# An antibody Fv against a protein adenylyltransferase

The starting design is an antibody Fv that sits on a protein adenylyltransferase mainly through its heavy chain (HC), with help from the third loop of its light chain (LC).

Target sequence: MKLSDIKTKSIPILKKHGIKKAAIFGSYVRGEETKESDIDLLVEFIDVKNKSLLDLIGLEQELEEFFNKKVDVITYNSIHPLLKDYILGEQEVFYEEEY

Starting design: VH: QVELVQSGAEVKKPGESLKISCKGSGYTFNYLLVGWVRQAPGKGLEWMGIILPVLSATMYSPSFQGQVTISADKSISTAYLQWSSLKASDTAMYYCATYIDTSTGLLYWGQGTLVTVSS VL: DIALTQPASVSGSPGQSITISCTGTSSDVERYEYVSWYQQHPGKAPKLMIYDVSIRPSGVSNRFSGSKSGNTASLTISGLQAEDEADYYCSSLDRIEKEIVFGGGTKLTVL

Co-folded model of the target and the binder:
Amino acid sequence: MKLSDIKTKSIPILKKHGIKKAAIFGSYVRGEETKESDIDLLVEFIDVKNKSLLDLIGLEQELEEFFNKKVDVITYNSIHPLLKDYILGEQEVFYEEEY
Amino acid sequence: QVELVQSGAEVKKPGESLKISCKGSGYTFNYLLVGWVRQAPGKGLEWMGIILPVLSATMYSPSFQGQVTISADKSISTAYLQWSSLKASDTAMYYCATYIDTSTGLLYWGQGTLVTVSS
Amino acid sequence: DIALTQPASVSGSPGQSITISCTGTSSDVERYEYVSWYQQHPGKAPKLMIYDVSIRPSGVSNRFSGSKSGNTASLTISGLQAEDEADYYCSSLDRIEKEIVFGGGTKLTVL
């Protein structure tokens, strides 16, 4: 599965789940992916105040069903300050809604 | 409550390689930021670096950059600290610990792994 | 590189209050963030007593309190008890180097 397919095909699901920003991270961005590699996503919800861990799990599960691969989703506000610069420097943002 | 179980004590000679482990419970471990802390005999605590296993994202203290490798295997909820060539000065207790959310407090600590390097 | 300076030892009698200081060597006060304090008994892993300057984790006695003024943080132990005898370490995030720094440690003796 190509990086471009992950980006393009995930957008409808991300919109359905109220995501305003999404980035891919990890082996797919580094060009190190294998057939066993997980898809690692960073997301920001439009309405973060009304979102819980269950909402994140629901997004993960739908993406996993669609891609038939393990998908790990984390939110930008859960990134530890010590890793923030590293992650922001290596992420590849592919979806961001204008406001 | 998080439990961290570290691999057993090691006695090594200079020049040997070593990989020690820190195992958490369940897949949720992979979402915890894991730190490694060194304590030489009779000395204080030294921060070595961190890993977020789910992303394999690492950061090292400048003092330890290039001296050790921090890694993880998220399929078994385990973080690692590794040397390619041990020195006598690597003799120390090594702790893994996890942070509280996005703060820099290390709340849950492993029991420690004593590494002894002597000729 | 910054350092965090702690007194090598402090002592007190049961029932007294004592304060352990932790002073950054840099004059840039904004460089020090997220001060934490750890208690370590001999042969044991450290235990987090205070994080984010003044917050106690669940299960830590309210006899332990933390504060910070400028580049100096303080751990105060009130109603000193024999089991408080241990080594105490402060730590802080160095905002410039993006690393955690520990103080050299303070041995608390209860007389």

Binder residues carry HC or LC, and all others belong to the target. Numbering is sequential along each chain. CDR-H2 lies across target Phe25, Ile74 and the helix bearing Leu82, Leu83, Tyr86 and Ile87. CDR-H1 and CDR-H3 meet His80, CDR-L3 reaches Leu82 and Asp85, and framework HC Lys74 pairs with Asp38, Asp40 and Asp72. All structures and outcomes here are computed, not measured.

## Around target Leu82 and Leu83

Does HC Ile50→Thr/HC Thr102→Ser/LC Leu93→Asp give better affinity than the starting design has? HC Ile50 rests on Leu82 and Leu83, HC Thr102 on Ser78 and His80, and LC Leu93 on Leu82.

No, predicted affinity is poorer, and the complex cannot be modelled reliably. Polar groups beside the target's leucines are a plausible cause, though no single mutation can be blamed.

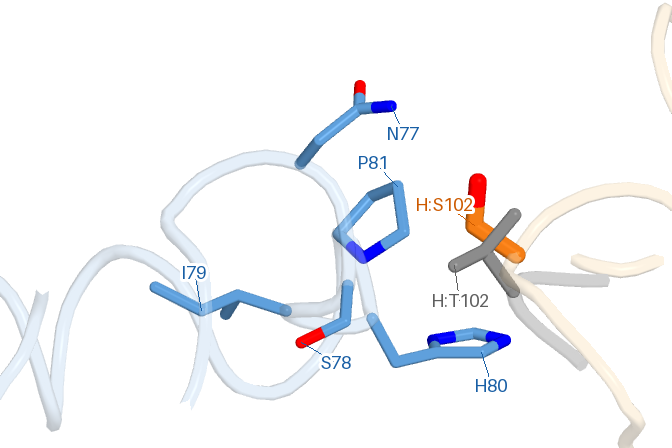
HC Thr102→Ser beside Ser78 and His80, with the old side chain gray, the new one orange and target residues blue. Each close-up shows one of several predicted models, with close polar atoms joined by dashes; the text follows the consensus of the predictions, so the two can differ.

Would you expect HC Leu52→Asp, which replaces a side chain lying against Leu83, to loosen the binder's hold?

Yes, the predicted hold loosens. No dependable pose emerges, but a carboxylate would probably shed water at this greasy spot without finding a partner.

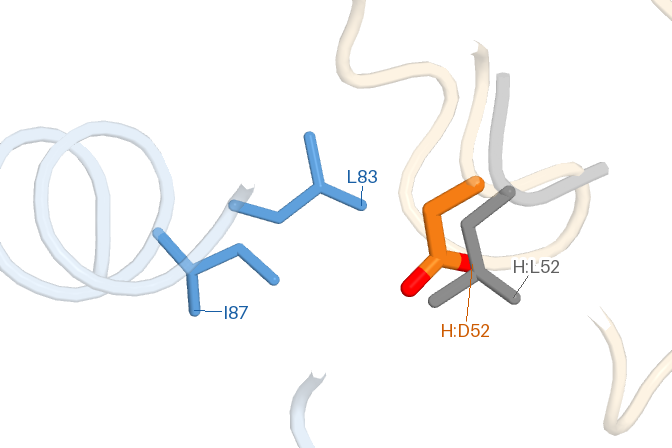
HC Leu52→Asp, laid onto the earlier design's pose, near Leu83 and Ile87.

Is LC Ile100→Val, at a contact with Leu82, likely to gain or lose affinity?

Likely neither: computed affinity holds, and the starting design stays. Valine still reaches Leu82 with one carbon fewer. HC Tyr27 loses its contacts with Lys70 and Asp72, including a hydrogen bond, which suggests they contribute little.

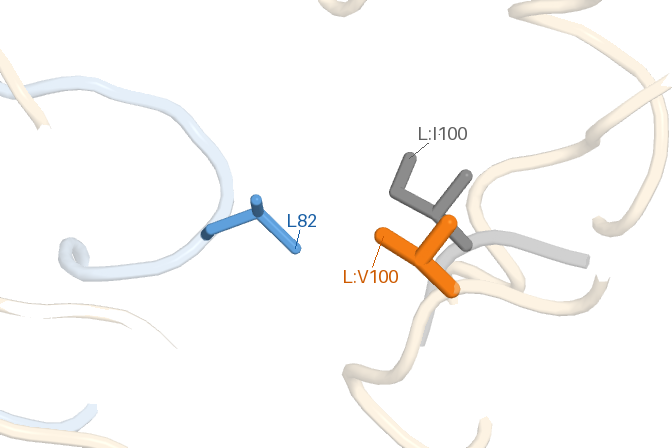
LC Ile100→Val next to Leu82.

Does binding get worse or better with HC Ala57→Val, where the alanine touches Leu83 and Tyr86?

Better, by prediction, and this becomes the best design so far. Valine settles against Tyr86, while HC Thr28 gains Leu53 and HC Tyr27 leaves Lys70 and Asp72. The larger side chain may cover the aromatic ring more fully, although the shift in CDR-H1 could also matter.

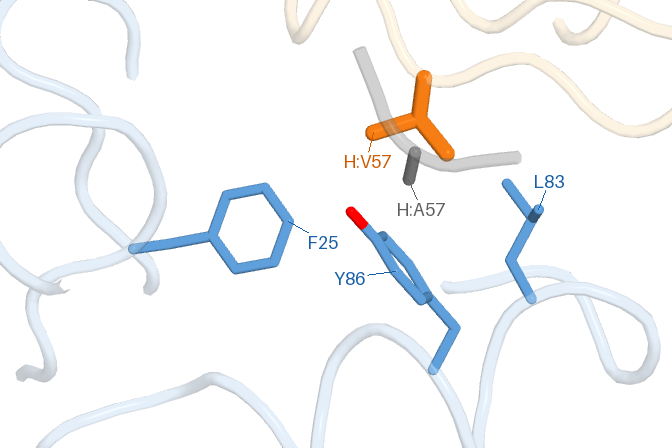
HC Ala57→Val among Phe25, Leu83 and Tyr86.

## Target His80 and the Phe25 patch

Does HC Tyr99→Asn/HC Thr104→His/LC Lys98→Ile strengthen the binder's grip? HC Tyr99 leans on His80, HC Thr104 grazes His80 and Pro81, and LC Lys98 lies against Asp85.

No, predicted binding is far weaker, with no trustworthy pose. Losing both a ring at His80 and a positive charge near Asp85 may be responsible, but the effects cannot be separated.

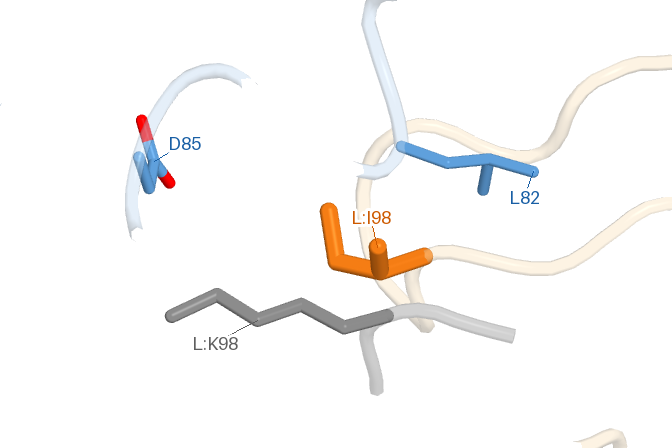
LC Lys98→Ile near Leu82 and Asp85.

Does HC Thr28→Met/HC Leu55→Phe/HC Tyr99→Trp give better affinity than the best design so far has? HC Thr28 contacts Leu53, HC Leu55 meets Phe25 and Asp40, and HC Tyr99 meets His80.

No, computed affinity is about equal, and the mutations are not kept. Each new residue retains those partners, HC Phe55 adds Leu42, Asp72 and Ile74, and HC Leu33 regains Leu83. There seems to be room for larger nonpolar side chains, though together they bring no net benefit.

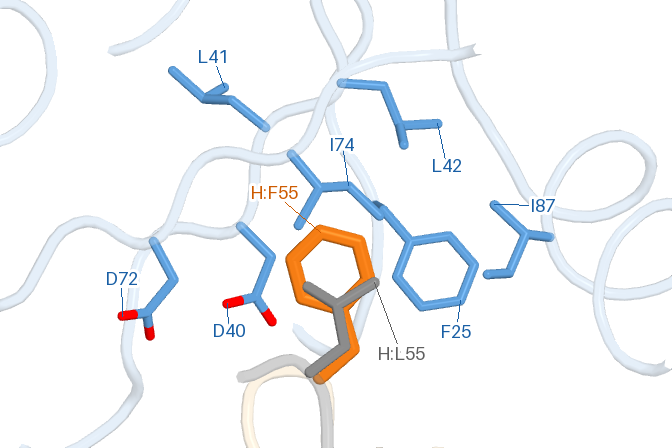
HC Leu55→Phe among Phe25, Asp40, Leu42, Asp72 and Ile74.

Would you expect HC Leu33→Ser, which removes a leucine pressed against His80, to loosen the hold?

No, the modelled hold tightens, and the serine is carried forward. It only brushes His80 and Leu83, but its neighbours adjust: HC Ile50 trades Leu82 for His80, HC Leu52 reaches Ile74, and HC Val57 reaches Ile87. A small residue here probably lets CDR-H2 seat more closely.

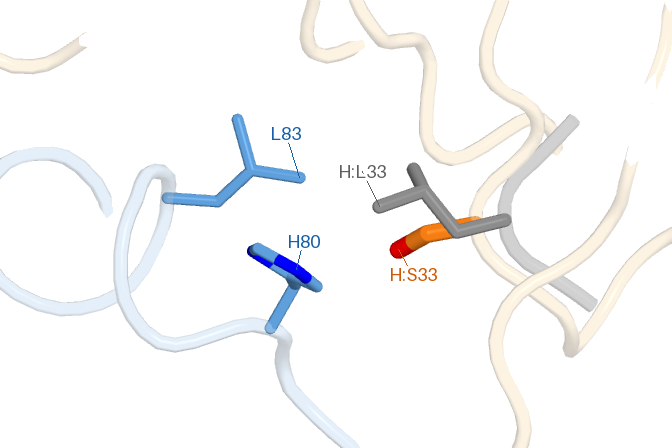
HC Leu33→Ser beside His80 and Leu83.

## CDR-H2 and the light-chain rim

Is HC Leu55→Tyr/LC Lys98→Phe/LC Glu99→Tyr likely to gain or lose affinity? HC Leu55 now nestles among Phe25, Asp40, Ile74 and Ile87, LC Lys98 forms a salt bridge with Asp85, and LC Glu99 skims Leu82.

It is predicted to lose a great deal, and its placement is uncertain. Phenylalanine cannot keep the salt bridge, and a tyrosine hydroxyl may fit poorly in the Phe25 patch. Either could contribute.

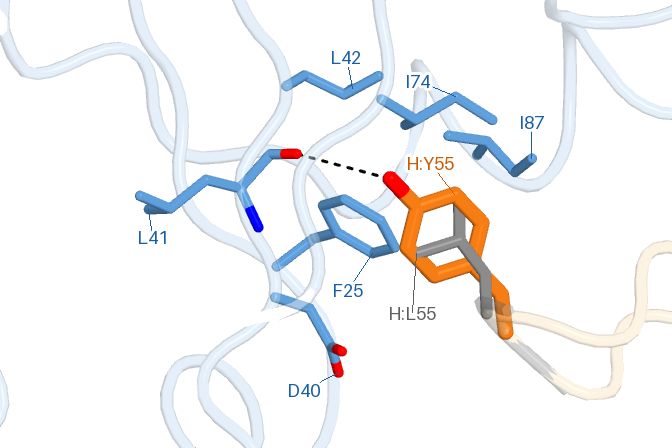
HC Leu55→Tyr among Phe25, Asp40, Ile74 and Ile87.

Does binding get worse or better with LC Glu99→Ile alone, given that the glutamate hardly reaches Leu82?

Worse, according to the prediction. Isoleucine makes the same glancing contact, so the contacts do not explain the loss.

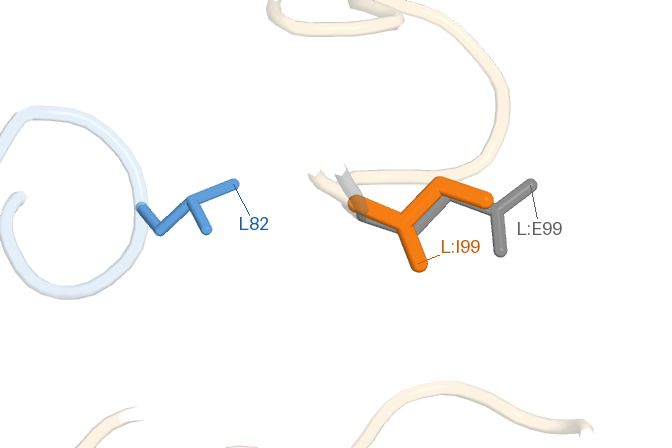
LC Glu99→Ile near Leu82.

Does HC Leu55→Ile/HC Tyr99→Phe/HC Ser103→Arg strengthen the hold? HC Leu55 touches Phe25, Asp40, Ile74 and Ile87, while HC Tyr99 rests on His80 and HC Ser103 just grazes it.

Yes, predicted binding strengthens, and all three mutations join the best design so far. HC Ile55 keeps the nonpolar partners and leaves Asp40, HC Phe99 stays on His80, and HC Arg103 finds no lasting partner. Nearby, HC Ile50 regains Leu82, HC Met59 moves from Leu82 to Leu83, and HC Val57 loses a contact with Phe25. Repacking along the helix may help, but this design alone credits no particular mutation.

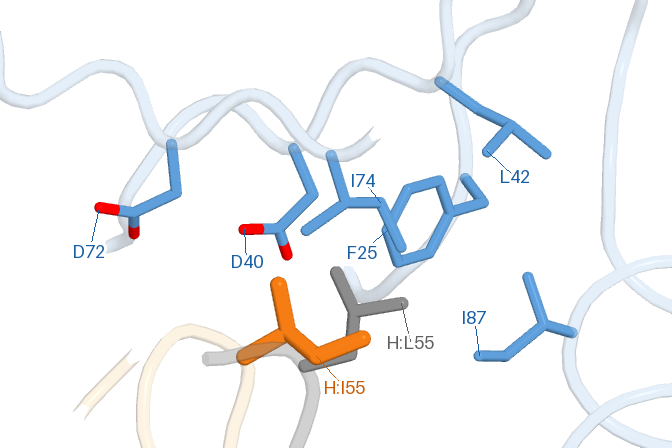
HC Leu55→Ile among Phe25, Asp40, Ile74 and Ile87.

Does HC Ile50→Val/HC Asp101→Glu/LC Tyr34→Phe improve on the affinity of the best design so far? HC Ile50 spans His80, Leu82 and Leu83, whereas HC Asp101 and LC Tyr34 lightly touch His80 and Pro81, respectively.

No, computed affinity is far poorer, and no convincing pose is found. Shortening the well-connected isoleucine is one possible cause. Mutations that each look conservative can be costly together.

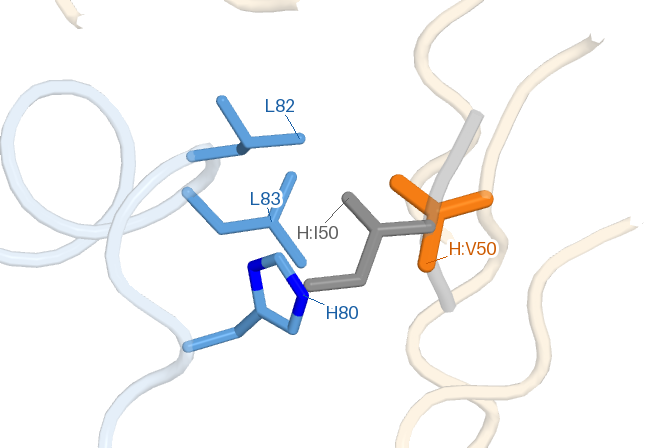
HC Ile50→Val beside His80, Leu82 and Leu83.

## The target's His80 loop and Asp72 strand

Would you expect HC Phe99→His, which exchanges the ring lying on target His80, to loosen the hold?

Yes, the predicted hold loosens greatly. The new histidine still lies on His80 and even hydrogen-bonds to it, while HC Met59 loses Leu83. The bond may not repay the cost of stripping water from a more polar ring.

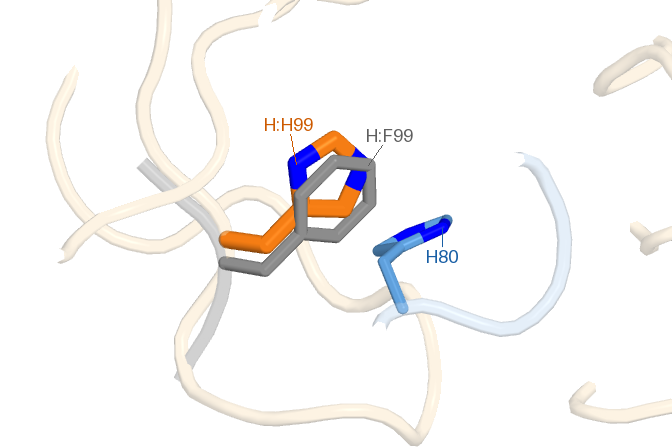
HC Phe99→His against target His80.

Is HC Val54→Asp, at a residue that sits against Asp72, likely to gain or lose affinity?

A large loss is predicted. There is no reliable pose to inspect, but repulsion is a reasonable inference, since the new carboxylate would face the acidic cluster of Asp38, Asp40 and Asp72.

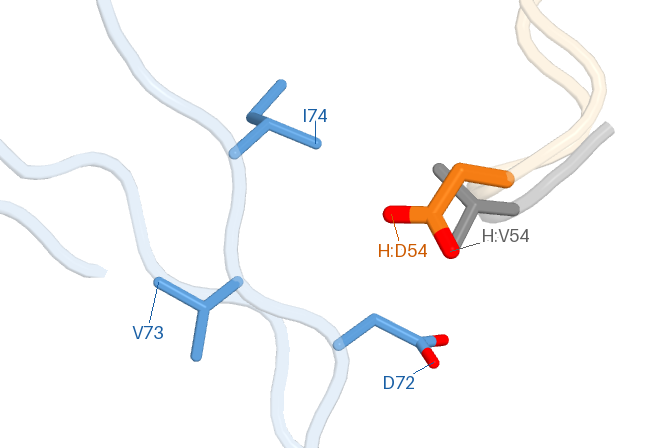
HC Val54→Asp near Asp72, Val73 and Ile74.

Does binding get worse or better with HC Ser33→Ile/HC Thr102→Asp/LC Ile100→Gln? HC Ser33 brushes His80 and Leu83, HC Thr102 contacts Ser78, and LC Ile100 covers Leu82.

Far worse, by computation, despite new contacts. HC Ile33 meets Ile79 and His80, HC Asp102 makes a backbone hydrogen bond with Asn77 and a salt bridge with Lys84, and LC Gln100 hydrogen-bonds to His80. However, Leu82 loses HC Trp47, HC Ile50 and the LC isoleucine while gaining HC Met59, and HC Ile55 slips from Ile87 toward Asp72. The polar gains apparently do not offset the disturbed nonpolar packing.

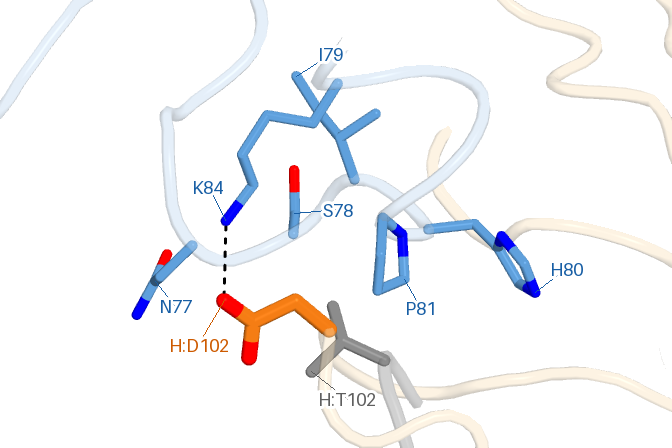
HC Thr102→Asp near Asn77, Ser78 and Lys84.

## The patch of target Phe25, Ile74 and Ile87

Does HC Ile55→Pro strengthen binding where the isoleucine touches Phe25, Ile74 and Ile87?

No, modelled binding is much weaker, and the binder cannot be placed with confidence. Proline has less reach and restricts the backbone, so it may both underfill the patch and distort CDR-H2.

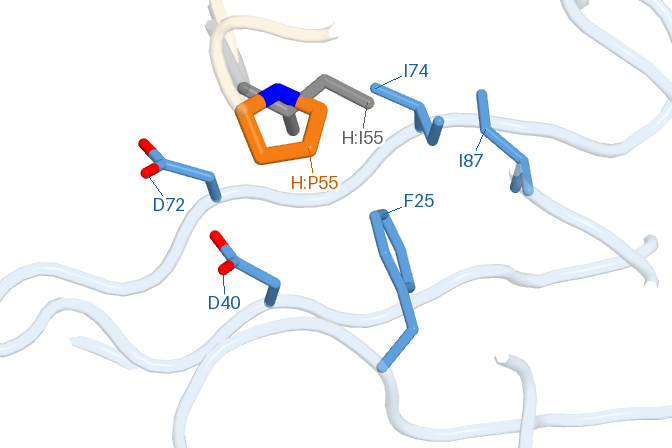
HC Ile55→Pro among Phe25, Ile74 and Ile87.

Does HC Ile55→Leu, returning leucine to those same partners, give better affinity than the best design so far has?

No, predicted affinity is about equal, so isoleucine stays. Leucine touches Phe25, Asp40 and Ile74, while HC Val57 picks up Phe25 and HC Thr102 picks up Pro81. Since either isomer serves, the earlier gain probably owes more to HC Phe99, HC Arg103 or both.

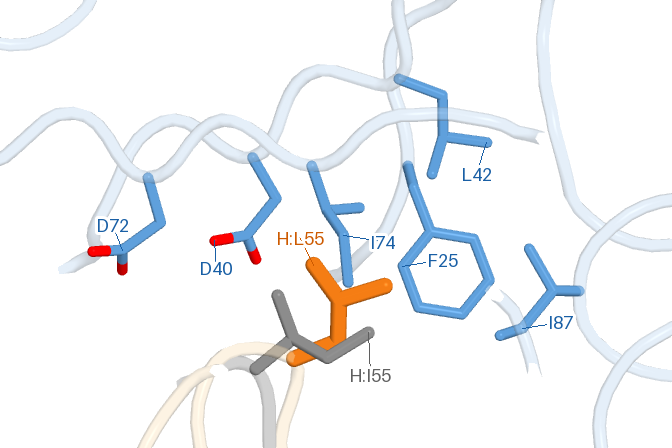
HC Ile55→Leu among Phe25, Asp40, Ile74 and Ile87.

## The whole interface

The best design overall carries HC Leu33→Ser/HC Leu55→Ile/HC Ala57→Val/HC Tyr99→Phe/HC Ser103→Arg, and is predicted to bind far better than the starting design.

Final design: VH: QVELVQSGAEVKKPGESLKISCKGSGYTFNYLSVGWVRQAPGKGLEWMGIILPVISVTMYSPSFQGQVTISADKSISTAYLQWSSLKASDTAMYYCATFIDTRTGLLYWGQGTLVTVSS VL: DIALTQPASVSGSPGQSITISCTGTSSDVERYEYVSWYQQHPGKAPKLMIYDVSIRPSGVSNRFSGSKSGNTASLTISGLQAEDEADYYCSSLDRIEKEIVFGGGTKLTVL

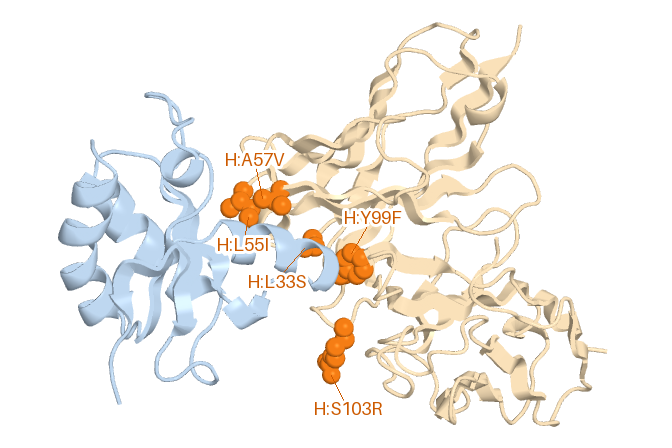
The final complex, with the target pale blue, the binder pale orange and side chains that differ from the start shown as orange spheres.

The predictions favor a largely nonpolar grip. It uses isoleucine or leucine at HC 55 for Phe25 and Ile74, leucine at HC 52, and valine at HC 57 for Tyr86. HC Trp47, HC Ile50, HC Met59, LC Leu93 and LC Ile100 cover Leu82 and Leu83. Around His80, the preference is for phenylalanine at HC 99 and a small residue at HC 33. The best design also keeps HC Lys74 and LC Lys98 against target aspartates, though neither is tested alone.

The predictions argue against aspartate at HC 52 or HC 54, proline at HC 55, histidine at HC 99 and isoleucine at LC 99. They also discourage trading nonpolar packing on the target's helix for extra hydrogen bonds or salt bridges.